# A minibinder against ribosome maturation factor RimM

A phenylalanine ends the target chain, and its ring, together with a nearby tryptophan, gives this site an aromatic edge flanked by aspartates. The target is ribosome maturation factor RimM from a Xanthomonadales bacterium, and the binder has 78 residues. All structures and binding outcomes here come from computation, not measurement.

Target: MSESSATADTRWVALGRLGKTHGLAGWMWIRSDCDPADAIFQYQPLRARQGKQCMDVIWEQSQIHAKGMIAKISGIDSPEQAKLWTSAVLEIPRDALPDAGEDSWYWADLQGLRVIGVDGFDFGKIDHLFDTGGGTIMAVRRGGKERLVPFILDQVVKQVNIAEGLITVDWDPDF

Starting binder: RSFAEANSQRITEAELERLMERADEFNVRRLSPDIVRIIPTFRIGGEIVQAMVRVDEATGEIRLVILTPGYTLEQLLQ

Structure prediction before any mutation:
């Protein structure tokens, strides 16, 4: 089976991407979305996905430089093999991630949740989140309209219910 | 009343310019042809203070919400 061994209900979380080949032995540049960036080398089970093709990623070696990170994947031993996977998404099953802790959530668990105002207004669904210097902002979309709602527990975000797919907010939809 | 309604205030264009000059960083996103959102961040006394600004270019209305409790517009403008 060329697809992942995950069940139909498994959510995959992107942790980064494979970059261009480096050298002649199959090393590749790694674009990491982890914080710290090198945490990507600690997560398992990890896969690379490019369209419909997938492979398990087992790191043999990695090097961390000021300008980025390179790594050697088991079974990728030449530039020709490596370039087949350039731009592939590095993914982990959601269930393999550690618990986020009390009153904390991974952005992957928040994306796609429905945002409802305390007065019942439907803001739409979280399209993505981003950080500013002072905190996290939810970009919430309904139709062609995007609203920015700050993720501030208690003041703005009144309830996060992952199981029901819902976040309740105290926010002005016209702000 | 929502948090933003209860805690927002109208500001002048001059006040917005001063906020932007004093902010340590800011994010700008255009939400519609007429609506711009600005998210400035300030470092005051070692604390990080964040606000949100809604600029309505059609009406000229500018609204500010200070997201970090205990701070006033006057403090951000100093």
């Amino acid at each position: 089976m060329s697809e992942s061994s995950a069940t139909a209900d498994t959510r995959w979380v992107a942790l980064g991407r494979l970059g261009k080949t480096h050298g002649l032995a199959g090393w590749m540049w790694i674009r990491s979305d982890c914080d710290p960036a090198d945490a990507i080398f600690q997560y398992q089970p990890l896969r690379a996905r490019q369209g419909k093709q997938c492979m398990d990623v087992i790191w043999e070696q990695s090097q961390i430089h000021a300008k980025g990170m390179i790594a050697k994947i088991s079974g990728i031993d030449s530039p020709e093999q490596a370039k087949l996977w350039t731009s592939a998404v590095l993914e982990i099953p959601r269930d393999a991630l550690p618990d986020a802790g009390e009153d904390s959530w991974y952005w992957a668990d928040l994306q796609g949740l429905r945002v409802i105002g305390v007065d019942g207004f439907d803001f739409g669904k979280i399209d993505h989140l981003f950080d500013t210097g002072g905190g996290t902002i939810m970009a919430v979309r309904r139709g062609g309209k995007e609203r920015l709602v700050p993720f501030i527990l208690d003041q703005v975000v009144k309830q996060v219910n992952i199981a029901e797919g819902l976040i309740t907010v105290d926010w002005d939809p016209d702000f | 009343r929502s948090f933003a309604e209860a805690n927002s205030q109208r500001i002048t264009e001059a006040e917005l310019e001063r906020l932007m000059e004093r902010a340590d960083e800011f994010n700008v996103r255009r939400l519609s042809p007429d609506i711009v959102r600005i998210i400035p961040t300030f470092r005051i006394g070692g604390e990080i203070v964040q606000a949100m600004v809604r600029v309505d270019e059609a009406t000229g209305e500018i609204r500010l919400v200070i997201l970090t409790p205990g701070y006033t517009l006057e403090q951000l403008l100093q």

The binder's N-terminus and first helix lie against the target's W171 and D172. Its sheet covers the target's F175, a hydrophobic patch around F130, I137 and L148, and the glycine-rich loop from T132 to G135. In what follows, changed residues belong to the binder and the residues they contact belong to the target.

## 1. R54->F and R63->E

Both arginines rest on F175. R54, in strand 3, also hydrogen-bonds to the D174 backbone, while R63, in strand 4, forms a salt bridge with D172.

Against the target, this variant is predicted to perform far worse than the starting design, which remains the running best. No reliable pose emerges. Removing two positive charges and adding a negative one beside the acidic tail is a plausible cause, though neither change is tested alone.

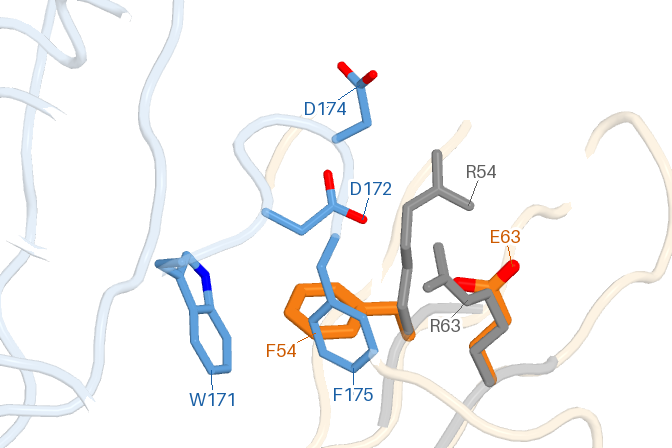
R54->F and R63->E overlaid on the earlier pose near W171, D172, D174 and F175, with old side chains gray, new ones orange and target residues blue. Only one of the repeated predictions is pictured each time, with dashes for its possible hydrogen bonds; the text counts only contacts that most of the models share.

## 2. S2->A and I39->K

S2, in the N-terminal loop, touches W171 and D172. I39, in strand 2, lies against F130 and T132.

Compared with the running best, the variant's predicted binding is judged far worse, and it is dropped. The model cannot place it with confidence. Lysine may be costly to bury against F130, but the loss of serine's hydroxyl could also contribute.

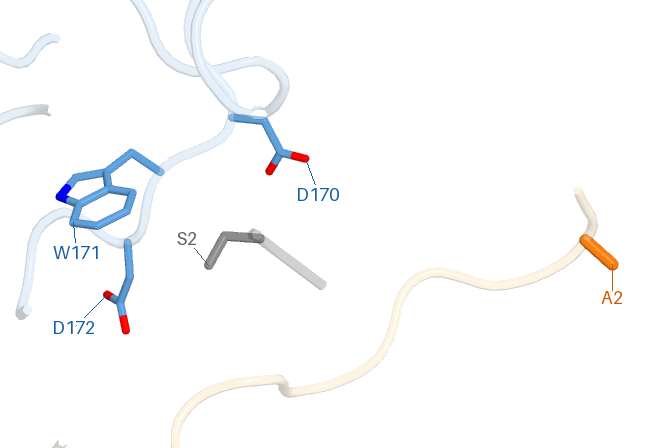
S2->A overlaid on the earlier pose beside D170, W171 and D172.

## 3. A4->S

A4, in helix 1, nestles against W171, D172 and F175.

With A4->S, computed binding comes out about equal to the running best, so alanine stays. Serine keeps both aromatic contacts and hydrogen-bonds to the D172 backbone, while R63 loses its hold on D172 and F175. Gain and loss may cancel.

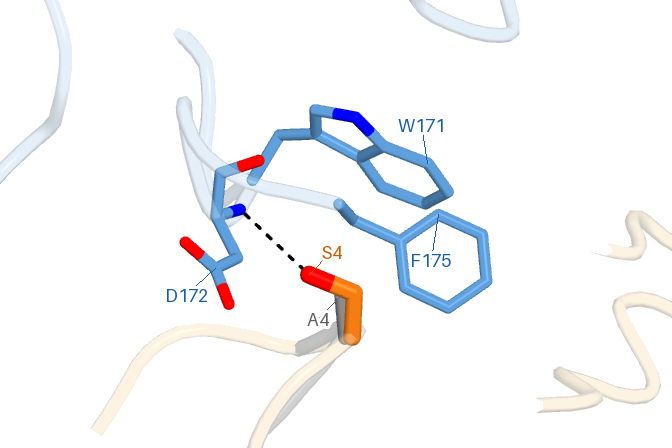
A4->S with W171, D172 and F175.

## 4. Q50->Y

Q50, in strand 3, hydrogen-bonds to T132 and touches G134.

By the model's reckoning, this variant is a stronger binder, and it becomes the running best. Tyrosine lies across G134 and G135, although the T132 hydrogen bond and R63's salt bridge disappear. Glycines leave the backbone exposed, which probably suits a broad, flat ring.

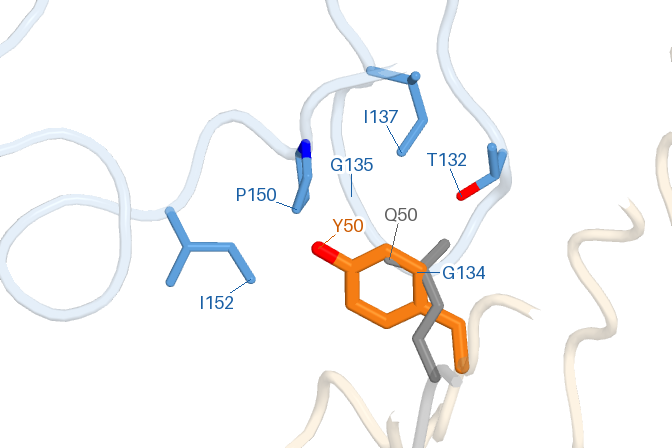
Q50->Y near T132, G134, G135 and I137.

## 5. E5->D

E5, in helix 1, touches D172, bringing two negative charges together.

The variant is predicted to perform on par with the running best and is not kept. The shorter aspartate stops packing against D172 but remains near its charge, so any repulsion probably persists.

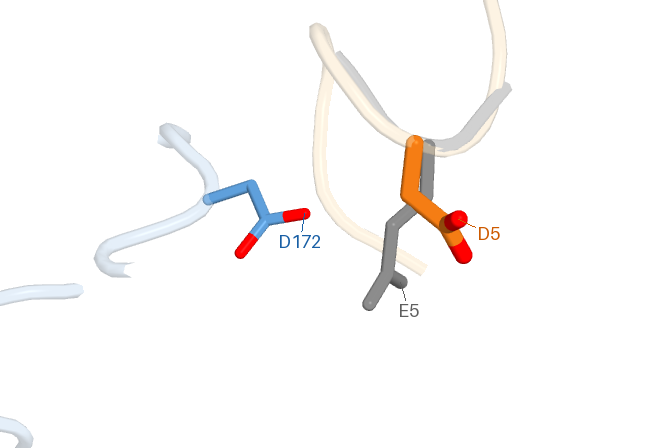
E5->D beside D172.

## 6. A4->S

The serine change returns, now with Y50 present. A4 still contacts W171, D172 and F175.

Modelled binding is judged equivalent to the running best, and A4 remains. Serine again bonds to the D172 backbone, this time with no losses elsewhere. The bond may only repay the cost of taking the hydroxyl out of water.

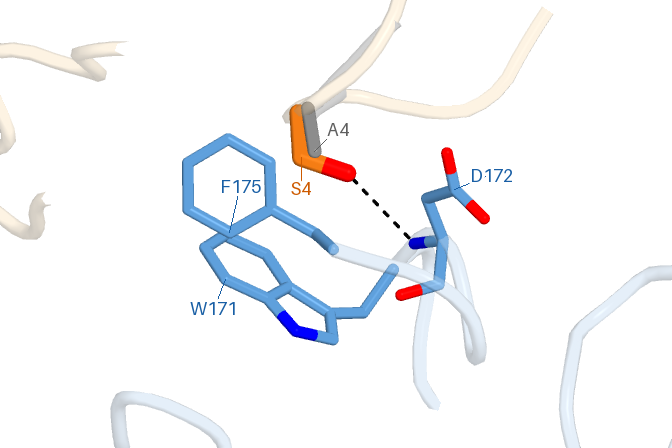
A4->S near W171, D172 and F175.

## 7. A4->D and Y50->N

A4 sits among W171, D172 and F175, and Y50 covers G134 and G135.

With these changes, predicted binding comes out weaker, leaving the running best in place. D4 bonds to the D172 backbone but loses F175 and puts like charges together. N50 touches only G134. Either repulsion or reduced loop coverage could be responsible.

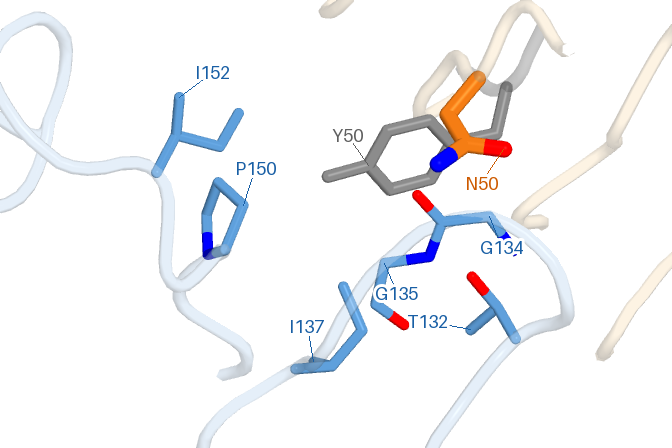
Y50->N near T132, G134 and G135.

## 8. N27->V

N27, in strand 1, only grazes F130 and T132.

The model rates this variant a stronger binder, making it the running best. Valine is just as lightly engaged, but E25 regains a hydrogen bond to the G133 backbone and T41 settles against G133. The benefit may be indirect: valine favors strands and could steady this part of the sheet.

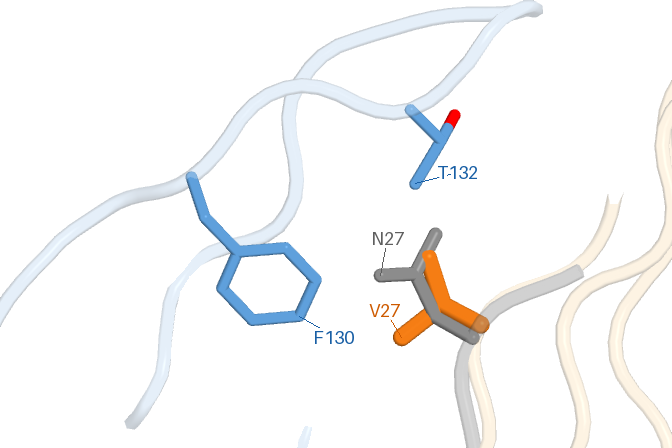
N27->V facing F130 and T132.

## 9. R37->L and L67->H

R37, in strand 2, lies against L148 and F175 and hydrogen-bonds to both backbones. L67, in a loop, contacts P150, I152 and W171.

Against the target, the variant is expected to perform worse than the running best, and it is discarded. L37 keeps the packing without the hydrogen bonds. H67 retains its neighbors and adds hydrogen bonds to Q155, while M52 loses I137 and F3 loses V156. Histidine may suit these hydrophobic surroundings poorly, but the two effects cannot be separated.

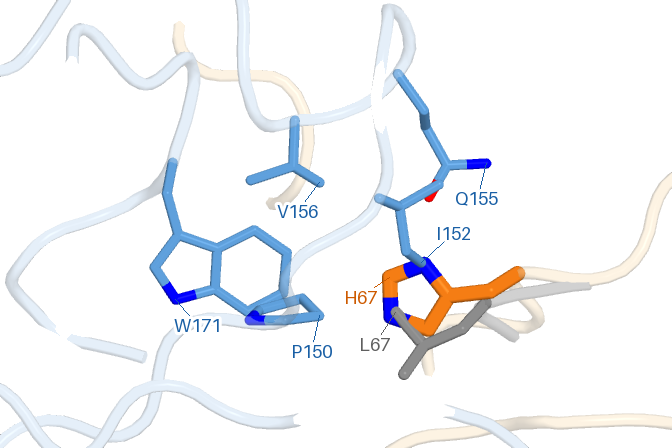
L67->H among P150, I152, Q155, V156 and W171.

## 10. E5->D

In the current running best, E5 lies near D172's charge without packing against it.

Computed binding is judged equivalent, so glutamate stays. D5 makes no lasting target contact, and R37 loses its bond to the L148 backbone. Moving this acid away brings no evident net benefit.

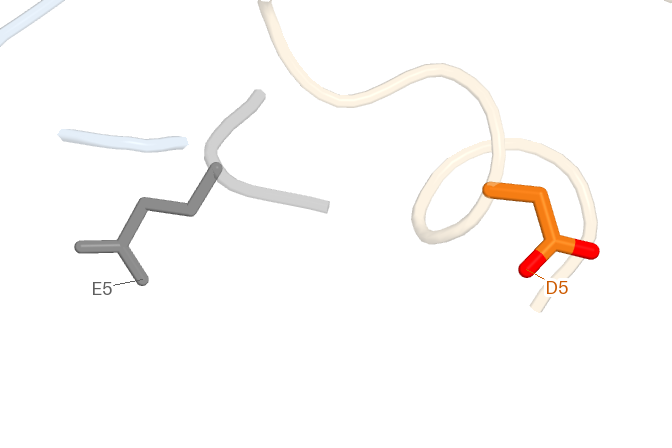
E5->D with the old binder overlaid on the new pose and no target residue close enough to draw.

## 11. R37->F

This change alone replaces the arginine that packs against and hydrogen-bonds to L148 and F175.

With R37->F, predicted binding comes out weaker than for the running best, and the change is rejected. The ring touches both residues but cannot form those hydrogen bonds. T41 and I48 gain contacts with the glycine-rich loop, while S2, F3 and E25 each lose one. A rigid ring may fit awkwardly here and shift the binder.

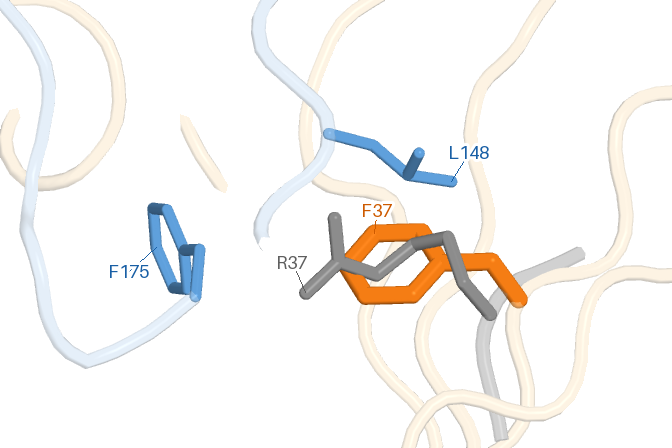
R37->F against L148 and F175.

## 12. R29->E and I48->Q

R29, in strand 1, forms a salt bridge with E146, hydrogen-bonds to H128 and rests on F130 and L148. I48, in strand 3, merely brushes G133 and G134.

By the model's reckoning, this variant is a weaker binder, and the running best stands. E29 keeps only its L148 packing and faces E146 with a like charge. Q48 stays peripheral, while E25 and T41 lose G133. Charge reversal is the likelier cause, though it is not isolated.

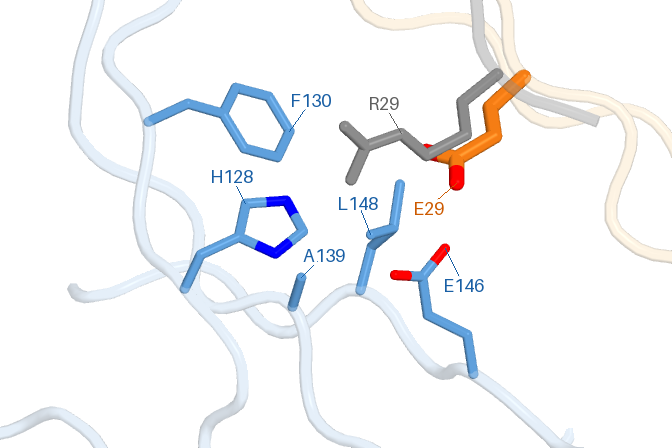
R29->E near H128, F130, E146 and L148.

## 13. Y50->H and R63->V

Y50 covers G134 and G135, and R63 currently contacts only F175.

The variant is predicted to perform far worse than the running best and is set aside. H50 hydrogen-bonds to the G134 backbone but loses G135, and V63 still touches F175. These modest shifts do not explain so large a drop. Less loop coverage and less positive charge near the acidic tail may both matter.

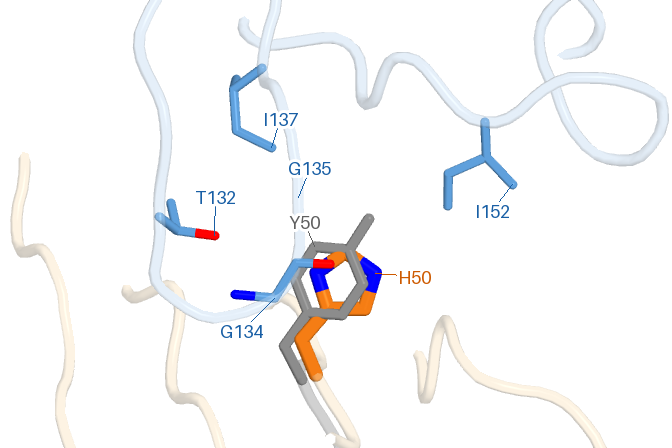
Y50->H near T132, G134 and G135.

## 14. A4->S and R37->I

A4 contacts W171, D172 and F175, while R37 packs against and hydrogen-bonds to L148 and F175.

Modelled binding is judged better, and both changes enter the running best. S4 touches W171 and bonds to the D172 backbone, I37 contacts only L148, and V27 now rests on T132. Arginine's hydrogen bonds thus appear dispensable, perhaps because compact isoleucine suits both the strand and L148. Serine alone was neutral in earlier backgrounds, which hints at isoleucine or the combination without establishing either.

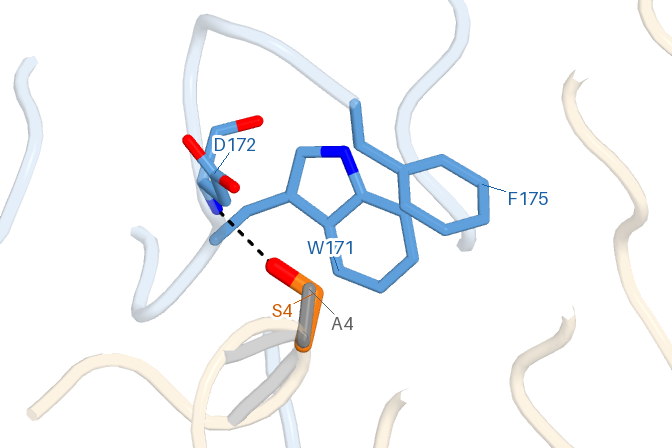
A4->S near W171, D172 and F175.

## 15. Y71->F

Y71 sits in a loop and has no persistent contact with the target.

With Y71->F, predicted binding comes out about equal to the running best, so tyrosine stays. S2 gains contact with D172 and T41 bonds to the G133 backbone, but F71 itself remains unengaged. The hydroxyl seems to matter little.

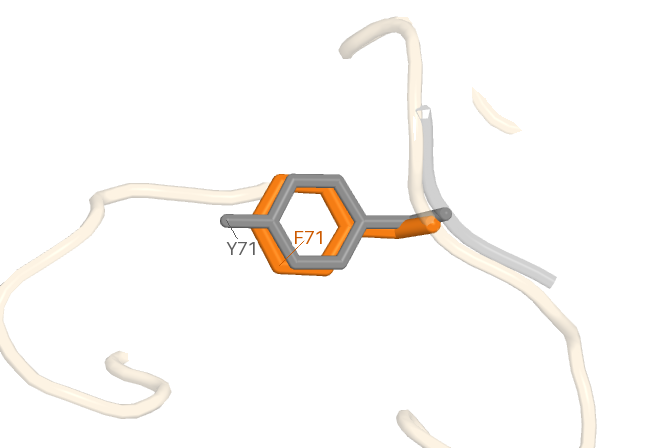
Y71->F, with no target residue close enough to draw.

## 16. I37->Y

I37's only target partner is L148.

The model rates this variant a far weaker binder than the running best, which is retained. Tyrosine still touches L148, and S4 and S8 reach F175, but F3 loses W171, S2 loses D170 and E25 loses G133. As with phenylalanine, a bulky ring here seems to disturb both ends of the interface.

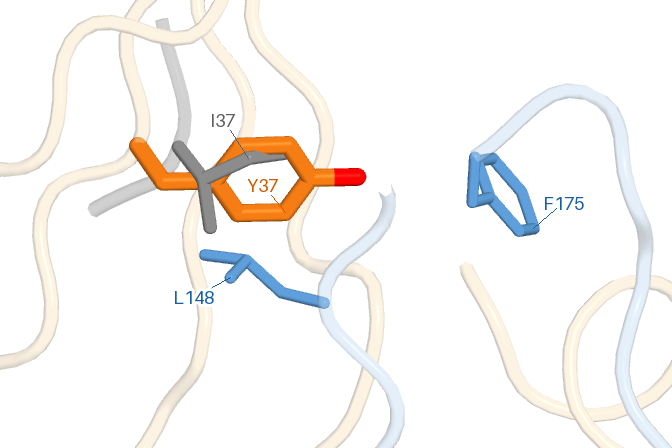
I37->Y beside L148 and F175.

## The final design and what the target wants

The best design overall is variant 14, carrying A4->S, N27->V, R37->I and Q50->Y. It is predicted to bind far better than the start, with a confidently modelled interface.

Final binder: RSFSEANSQRITEAELERLMERADEFVVRRLSPDIVIIIPTFRIGGEIVYAMVRVDEATGEIRLVILTPGYTLEQLLQ

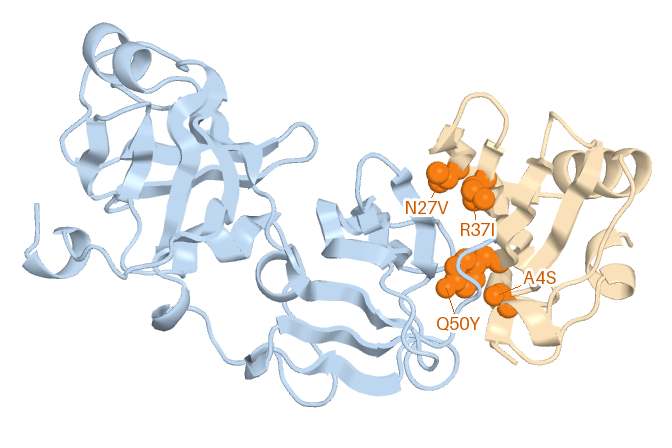
The final complex, with the target pale blue, the binder pale orange and side chains that differ from the start as orange spheres.

The predictions favor tyrosine at binder position 50, over the target's G134 and G135, and a strand-forming valine at 27. Each helps as a single change. At 37 they favor compact isoleucine against L148, tested only together with S4. Position 4 accepts alanine or serine.

The binder's F3, M52, V65 and L67 supply hydrophobic contacts around the target's W171 and F175, and I39 covers F130. Binder arginines complement the acidic edges, with R29 at E146 and R54 and R63 at the tail. Support for keeping these residues comes from modelled contacts and paired changes, and F3, M52 and V65 are never varied.

The predictions argue most clearly against aromatic rings at 37. Less certainly, they disfavor acids at 4, 29 and 63, lysine at 39, histidine at 67, and smaller polar residues at 50. Conservative changes at 5 and 71 make little difference. Added hydrogen bonds do not reliably improve predicted binding here, and the favored designs instead combine close packing with complementary charge.